Engineer: The target is a polyketide cyclase from an unclassified Oleiphilus, possibly just one domain of it.

Target sequence: MSVNTIKMKQIFNAPVSEVFATLSDHNTFGKICGINMSRVVDGADGANGLGSVREIKIGILPGFEETITEFKPDEFIQYKITKGSPIKNHVGELRFSEEGGATTLDYTIELESKIPLTTSIISKGLEQGISKGLQKYAQSL

Starting nanobody, numbered sequentially like the target: QVQLVESGGGLVQAGGSLRLSCAASGSIGDVFLTGWYRQAPGKQRELVAAILSNGFKEYADSVKGRFTLSRDNAKNTVYLQMNSLKPEDTAVYYCNVGVYGSYWGQGTQVTVSS

The two are predicted to dock like this:
Amino acid sequence: MSVNTIKMKQIFNAPVSEVFATLSDHNTFGKICGINMSRVVDGADGANGLGSVREIKIGILPGFEETITEFKPDEFIQYKITKGSPIKNHVGELRFSEEGGATTLDYTIELESKIPLTTSIISKGLEQGISKGLQKYAQSL
Amino acid sequence: QVQLVESGGGLVQAGGSLRLSCAASGSIGDVFLTGWYRQAPGKQRELVAAILSNGFKEYADSVKGRFTLSRDNAKNTVYLQMNSLKPEDTAVYYCNVGVYGSYWGQGTQVTVSS
Repeated sequence: MSVNTIKMKQIFNAPVSEVFATLSDHNTFGKICGINMSRVVDGADGANGLGSVREIKIGILPGFEETITEFKPDEFIQYKITKGSPIKNHVGELRFSEEGGATTLDYTIELESKIPLTTSIISKGLEQGISKGLQKYAQSL
Repeated sequence: QVQLVESGGGLVQAGGSLRLSCAASGSIGDVFLTGWYRQAPGKQRELVAAILSNGFKEYADSVKGRFTLSRDNAKNTVYLQMNSLKPEDTAVYYCNVGVYGSYWGQGTQVTVSS
């Protein structure tokens, strides 16, 4: 019944500037995570930066939108759902740190499903898909 | 406009099998989630099994190993194969296409006699 929290951690053998540039690009991020995602509104200070909007398409419903609500280069990205969705209370946060030329991502997602009794399966499916995508990207470096 | 039709229910003896179908009408593509729910008299509706658009499946603990989901995308149909049925599986079974605004069918009765 309550909000589920997904917590993921991934280490990348690459500088934070490279990992951040890759994961902050909405179209690239969608491909990595296996999510049908595209940028539909450019941000004020960069296409993928603060205030930029991406559309996520699911099945027969109109796509929903996520907006970048905090953007700190090489450090932090926060996004929230801002238009339509079968998911409510959806906040995603990507925290980047660098040590010894390697990057650590701490990625948290809070969500609750509007579909009765499905928050758990949606959380597990999302976590599995995102984690697999991030692991594959990390292995390619 | 989407309509859902559940079918395949009926009366069966304990240990028997049934296959439920959830057919969607209208122009639907991939849906985010399709779920089978059940409601026994006097009880709350519970999720029995669900499949996400990416193929991820989950089953209630009470049916794991006995029930199997499958999907035929060409027919816009999701199936629930129910094996080794028990009297406690007796319920009205509902299909739900898990999208904003949720679509439900009328349900199909499954009765398992001892």

Analyst: All structures and outcomes here are computed predictions, and none comes from an assay.

Engineer: What does V31P+L33I+G98F+Y100R do to the nanobody?

Analyst: The modelled interface improves, and this becomes the template. In CDR3, Gly98 only grazed the target's Ile115, whereas Phe98 packs against both Ile115 and Pro86. Arg100 keeps the old tyrosine's contact with target Leu61. In CDR1, Pro31 brushes target Ile58, and Ile33 holds Ile115 and Thr118 but loses Ile122. A ring covering a greasy patch is a plausible gain, though no change is tested alone.

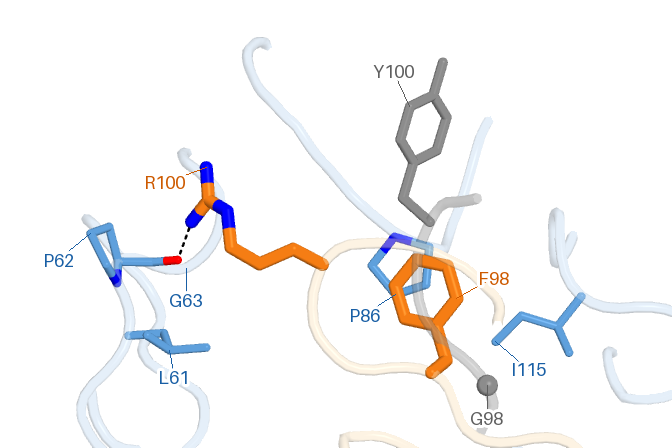
Y100R and G98F near target Leu61, Pro86 and Ile115, with the old binder laid onto the new pose, old side chains gray, new ones orange and target residues blue. In every panel, a dashed line is a polar contact in that particular model; only those that persist from model to model count as bonds in the text.

Engineer: How about I28A+N54T+F56Y+R100L?

Analyst: The modelled interface deteriorates sharply, leaving no reliable pose. In the template, CDR2's Phe56 lies along the target helix at Ile121, Lys124, Gly125 and Gln128, and Arg100 rests on Leu61. The binder's Ile28 and Asn54 make only glancing contacts. Tyrosine adds just a hydroxyl to that ring, and the old contacts don't reveal which change does the harm.

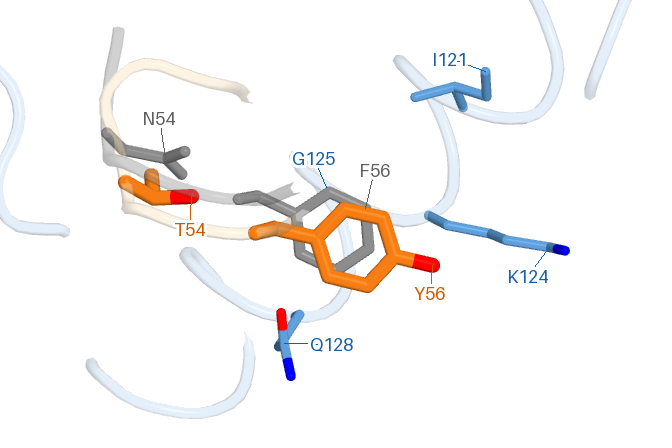
F56Y and N54T beside target Ile121, Lys124, Gly125 and Gln128.

Engineer: And D30F+I33L+L52T+E58L?

Analyst: The modelled interface deteriorates badly, and the nanobody cannot be placed with confidence. Its Glu58 formed a salt bridge with target Lys124, which leucine cannot make. Its Leu52 covered target Ile121 and Ile122, where threonine offers less nonpolar surface. Either loss could matter, as could putting a bulky ring at binder position 30, against target Gly59. Leu33 merely restores the starting residue.

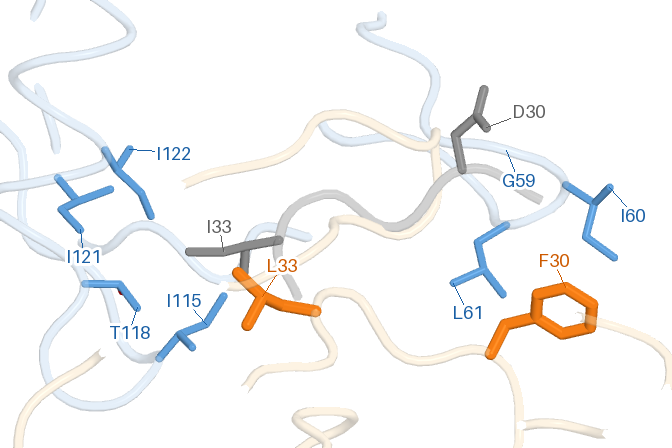
I33L and D30F with target Gly59, Ile115, Thr118 and Ile122.

Engineer: What happens with N96E+F98Y?

Analyst: The modelled interface is essentially unchanged, so the template stays. The binder's Glu96 skims target Ile115 as the asparagine did, and Tyr98 packs on Pro86 and Ile115 like the phenylalanine. That site seems to accept either ring.

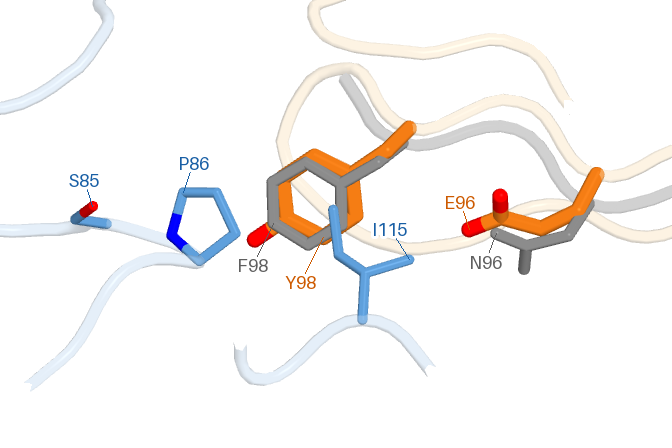
F98Y and N96E near target Ser85, Pro86 and Ile115.

Engineer: Where does P31V+L52F+F56D+E58Q lead?

Analyst: To a steep deterioration of the modelled interface, with no dependable pose. Three changes fall on CDR2 residues facing the target helix. Asp56 replaces a broad ring with a small charged group, Gln58 lacks the charge that paired with target Lys124, and Phe52 adds bulk by Ile121 and Ile122. Those look likelier causes than restoring Val31, but they can't be separated.

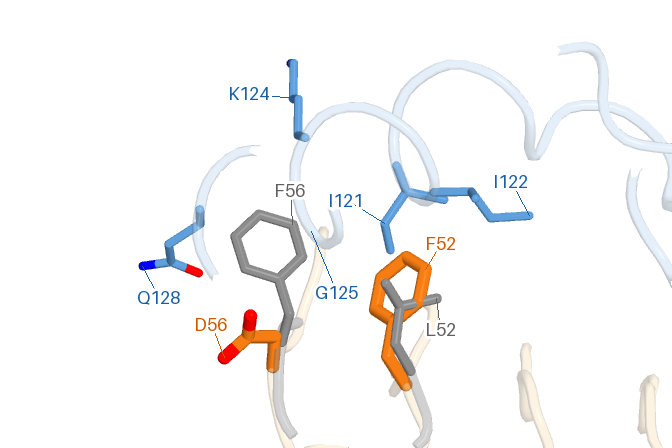
L52F and F56D by target Ile121, Ile122 and Lys124, with the variant laid onto the earlier design's pose.

Engineer: What about F32L+I33T+F98I+R100I?

Analyst: The modelled interface deteriorates heavily, and no convincing arrangement emerges. The template's Phe32 spans target Ile58, Pro86, Ile115 and Ile122, while Phe98 shares Pro86 and Ile115. Both rings give way to smaller side chains, and Thr33 brings a hydroxyl to where isoleucine met target Ile115 and Thr118. Thinner hydrophobic packing may explain it, though the arginine on target Leu61 is replaced too.

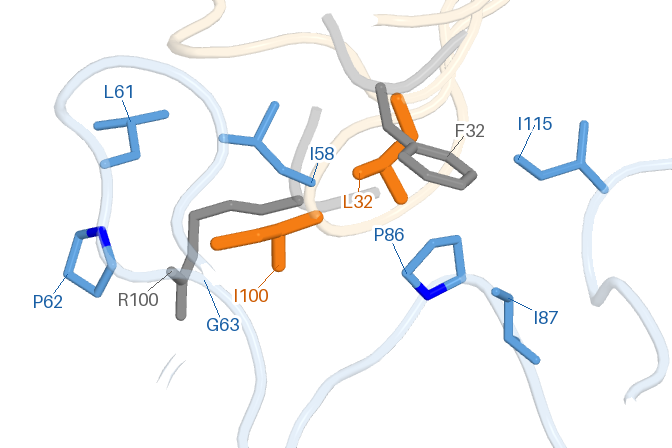
F32L and R100I near target Ile58, Leu61, Pro86 and Ile115, with the variant laid onto the earlier design's pose.

Engineer: What does G29D do alone?

Analyst: The modelled interface holds about level, and the change is not kept. The binder's Gly29 had no stable contact, and the aspartate reaches target Ile60 and Leu61 only lightly, apparently too little to matter.

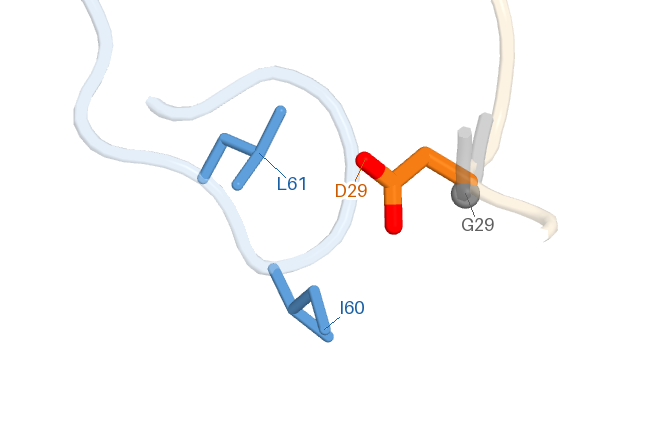
G29D beside target Ile60 and Leu61.

Engineer: And D30K+E58D?

Analyst: Here the modelled interface improves, giving a new template. The binder's Asp58 keeps the salt bridge to target Lys124 and the contact with Ile121, using a shorter side chain. Asp30 packed on target Gly59, whereas Lys30 only brushes Ile58 and Gly59. Elsewhere, the binder's Leu47 gains target Thr118, and Ala50 picks up Ile121 as Leu52 loses it. The nanobody may sit a little differently on the helix, but neither change can take sole credit.

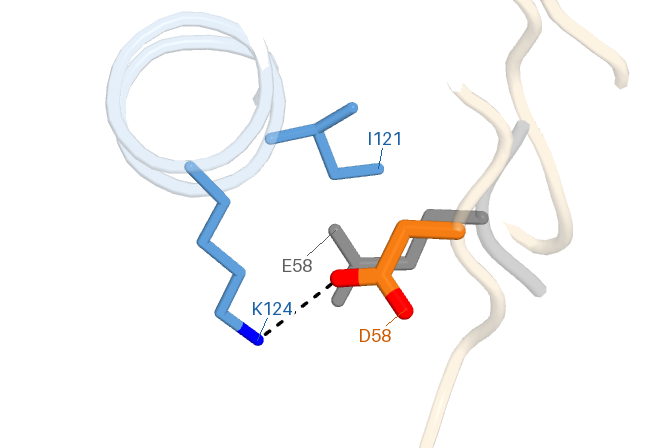
E58D with target Ile121 and Lys124.

Engineer: How does F32L+F98L fare?

Analyst: The modelled interface deteriorates severely, with no trustworthy pose. The template's Phe32 touches target Ile58, Pro86, Ile87, Ile115 and Ile122, and Phe98 adds cover on Pro86 and Ile115. Leucine is also hydrophobic, so this suggests that the size or flat shape of at least one ring matters.

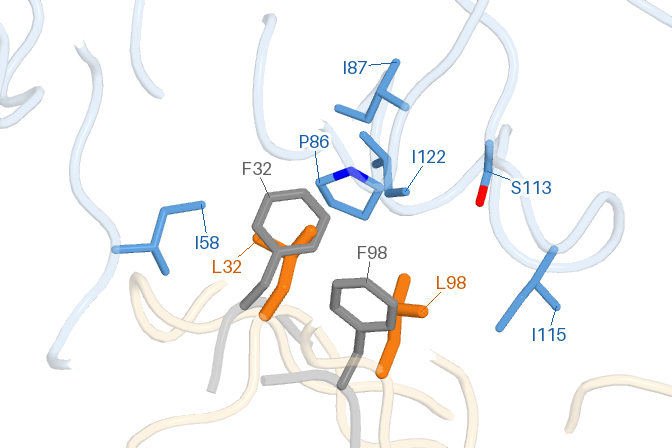
F32L and F98L among target Ile58, Pro86, Ile87, Ile115 and Ile122.

Engineer: What comes of K30S+D58E+F98L+V99T?

Analyst: A large deterioration in the modelled interface, and the placement is uncertain. The binder loses its ring over target Pro86 and Ile115, and trades the valine on Leu61 for a more polar threonine. Ser30 replaces a lightly touching lysine, and Glu58 bridged to target Lys124 in earlier templates. Leu98 is a suspect, being shared with the previous step, but it never appears alone.

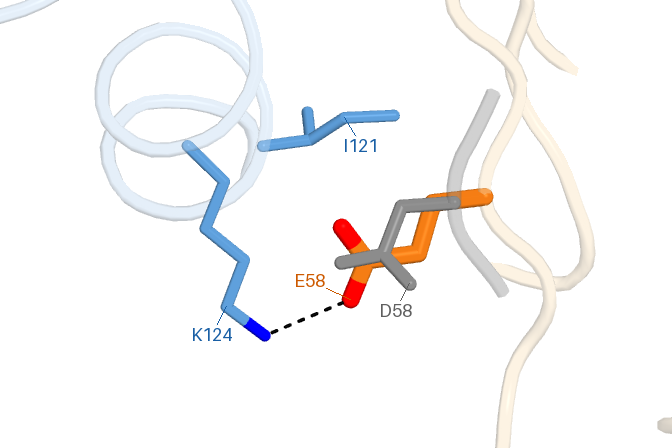
D58E next to target Ile121 and Lys124.

Engineer: What does G29D do on the present template?

Analyst: The modelled interface improves, and the change is carried forward. Where glycine made no lasting contact, Asp29 now packs on target Gly59, Ile60 and Leu61 and hydrogen-bonds to the backbone of the last two. The binder's Arg100 loses a contact with target Pro62. A carboxylate suits exposed backbone NH groups, even in a greasy loop. The same change was neutral before D30K+E58D, so that pair probably helps position it, perhaps by removing the neighboring negative charge.

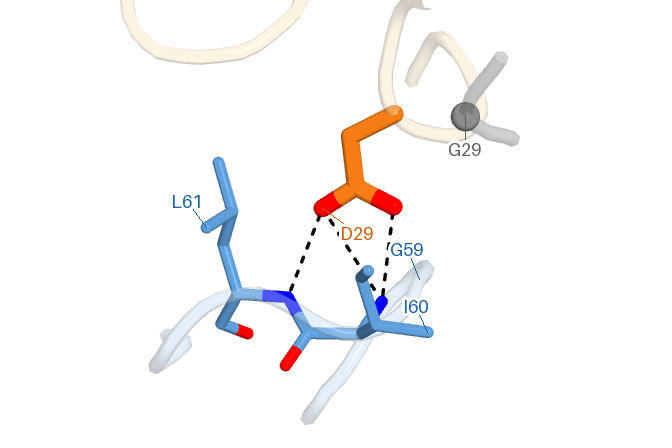
G29D against target Gly59, Ile60 and Leu61.

Engineer: How about D29E+S53T+F56M+F98W?

Analyst: The modelled interface deteriorates greatly. The binder's Glu29 keeps the charge but has no steady hold on the target loop, and Lys30 loses target Ile58. Met56 retains only Lys124 from the phenylalanine's stretch of helix. Thr53 grazes target Ile58 as serine did, and Trp98 keeps Pro86 and Ile115 while adding Ser85. The losses at binder positions 29 and 56 look the likeliest causes.

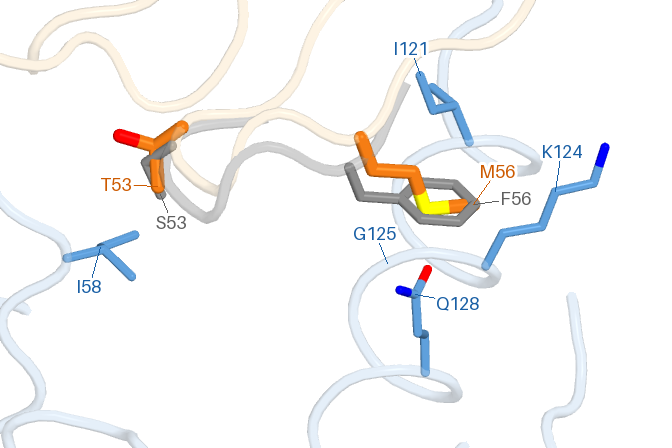
F56M and S53T with target Ile58, Ile121, Lys124, Gly125 and Gln128.

Engineer: And D29L+P31A?

Analyst: The modelled interface deteriorates. The binder's Leu29 cannot hydrogen-bond through its side chain, and it finds no stable packing either, despite the target's hydrophobic Ile60 and Leu61. Ala31 loses the proline's faint touch on target Ile58. The binder's Lys30 shifts from target Ile58 to Gly59, and Tyr37 stops packing on Pro116.

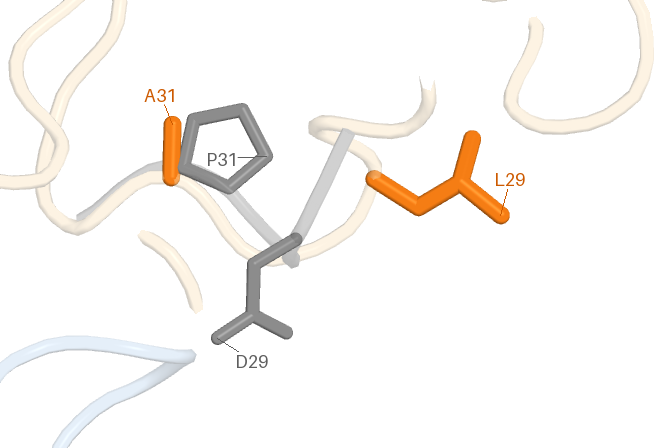
D29L and P31A, with the old binder laid onto the new pose and no target residue close enough to be drawn.

Engineer: What about D29S by itself?

Analyst: This too makes the modelled interface deteriorate. Serine can hydrogen-bond, yet the binder's Ser29 has no consistent contact with the target loop. Lys30 loses target Ile58, although Leu52 regains Ile121. This isolates the aspartate's value. Since glutamate and leucine also lose the loop, both reach and charge seem to count.

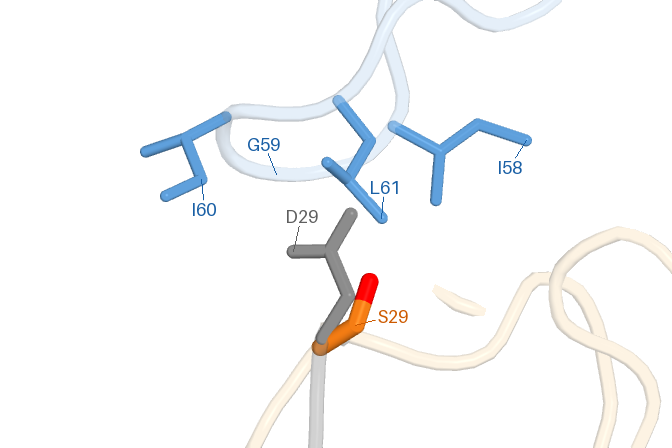
D29S near target Ile58, Gly59, Ile60 and Leu61.

Engineer: What follows from K30R+A50L+D58N+F98V?

Analyst: The modelled interface deteriorates drastically, and no pose is credible. The binder's Asn58 gives up the charge facing target Lys124, Leu50 may crowd Ile121 where alanine fitted, and Val98 offers Pro86 and Ile115 much less surface than a ring. Arg30 keeps the charge of the lysine that lay on target Ile58. The blame can't be divided among them.

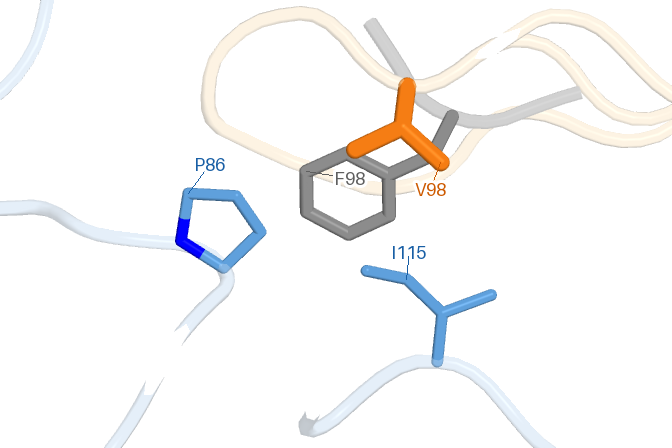
F98V beside target Pro86 and Ile115.

Engineer: And F32I+F98G?

Analyst: The modelled interface deteriorates by a wide margin. The binder's Ile32 keeps target Ile58 and Pro86 but loses Ile87, Ile115 and Ile122. Gly98 leaves Pro86 and scarcely reaches Ile115. The rings appear to fill a hydrophobic area that these smaller residues cannot span.

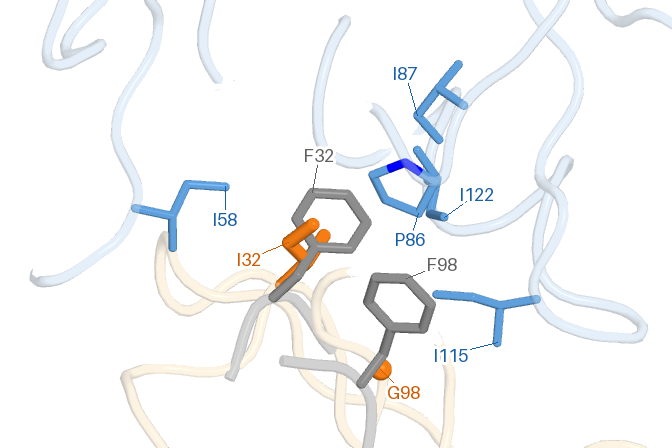
F32I and F98G with target Ile58, Pro86, Ile87, Ile115 and Ile122.

Engineer: Which design comes out best overall?

Analyst: The template carrying G29D+D30K+V31P+L33I+E58D+G98F+Y100R. Its modelled interface is much improved over the start, and the prediction is moderately confident.

Its sequence is: QVQLVESGGGLVQAGGSLRLSCAASGSIDKPFITGWYRQAPGKQRELVAAILSNGFKDYADSVKGRFTLSRDNAKNTVYLQMNSLKPEDTAVYYCNVFVRGSYWGQGTQVTVSS

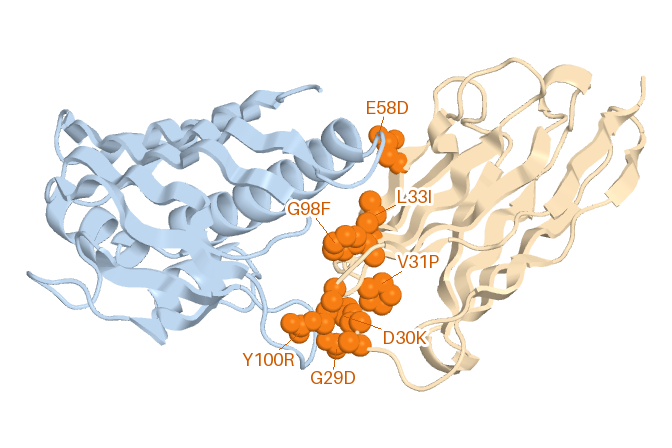
The whole final complex, with the target pale blue, the binder pale orange and side chains that differ from the start as orange spheres.

Engineer: So what does this target want from a binder?

Analyst: The predictions favor aromatic rings at binder positions 32 and 98, over the hydrophobic patch around target Pro86 and Ile115. Phenylalanine serves at both, and tyrosine is tolerated at 98. They favor aspartate at 29 for the backbone of target Ile60 and Leu61, at least alongside Lys30 and Asp58. On the target helix, they favor the binder's Phe56 lying across Ile121 to Gln128, and an acid at 58 pairing with Lys124.

Around those, the binder's Ile33, Ala50 and Leu52 supply nonpolar packing on the helix, and Arg100 rests on target Leu61. Framework Tyr37 and Leu47, never varied, cover target Pro116 to Thr118, with Tyr37 hydrogen-bonding to the Pro116 backbone.

The predictions argue against shrinking the rings at 32 and 98, replacing Phe56, neutralizing position 58, or exchanging Asp29 for serine, leucine or glutamate. Of those warnings, only D29S rests on a change made alone.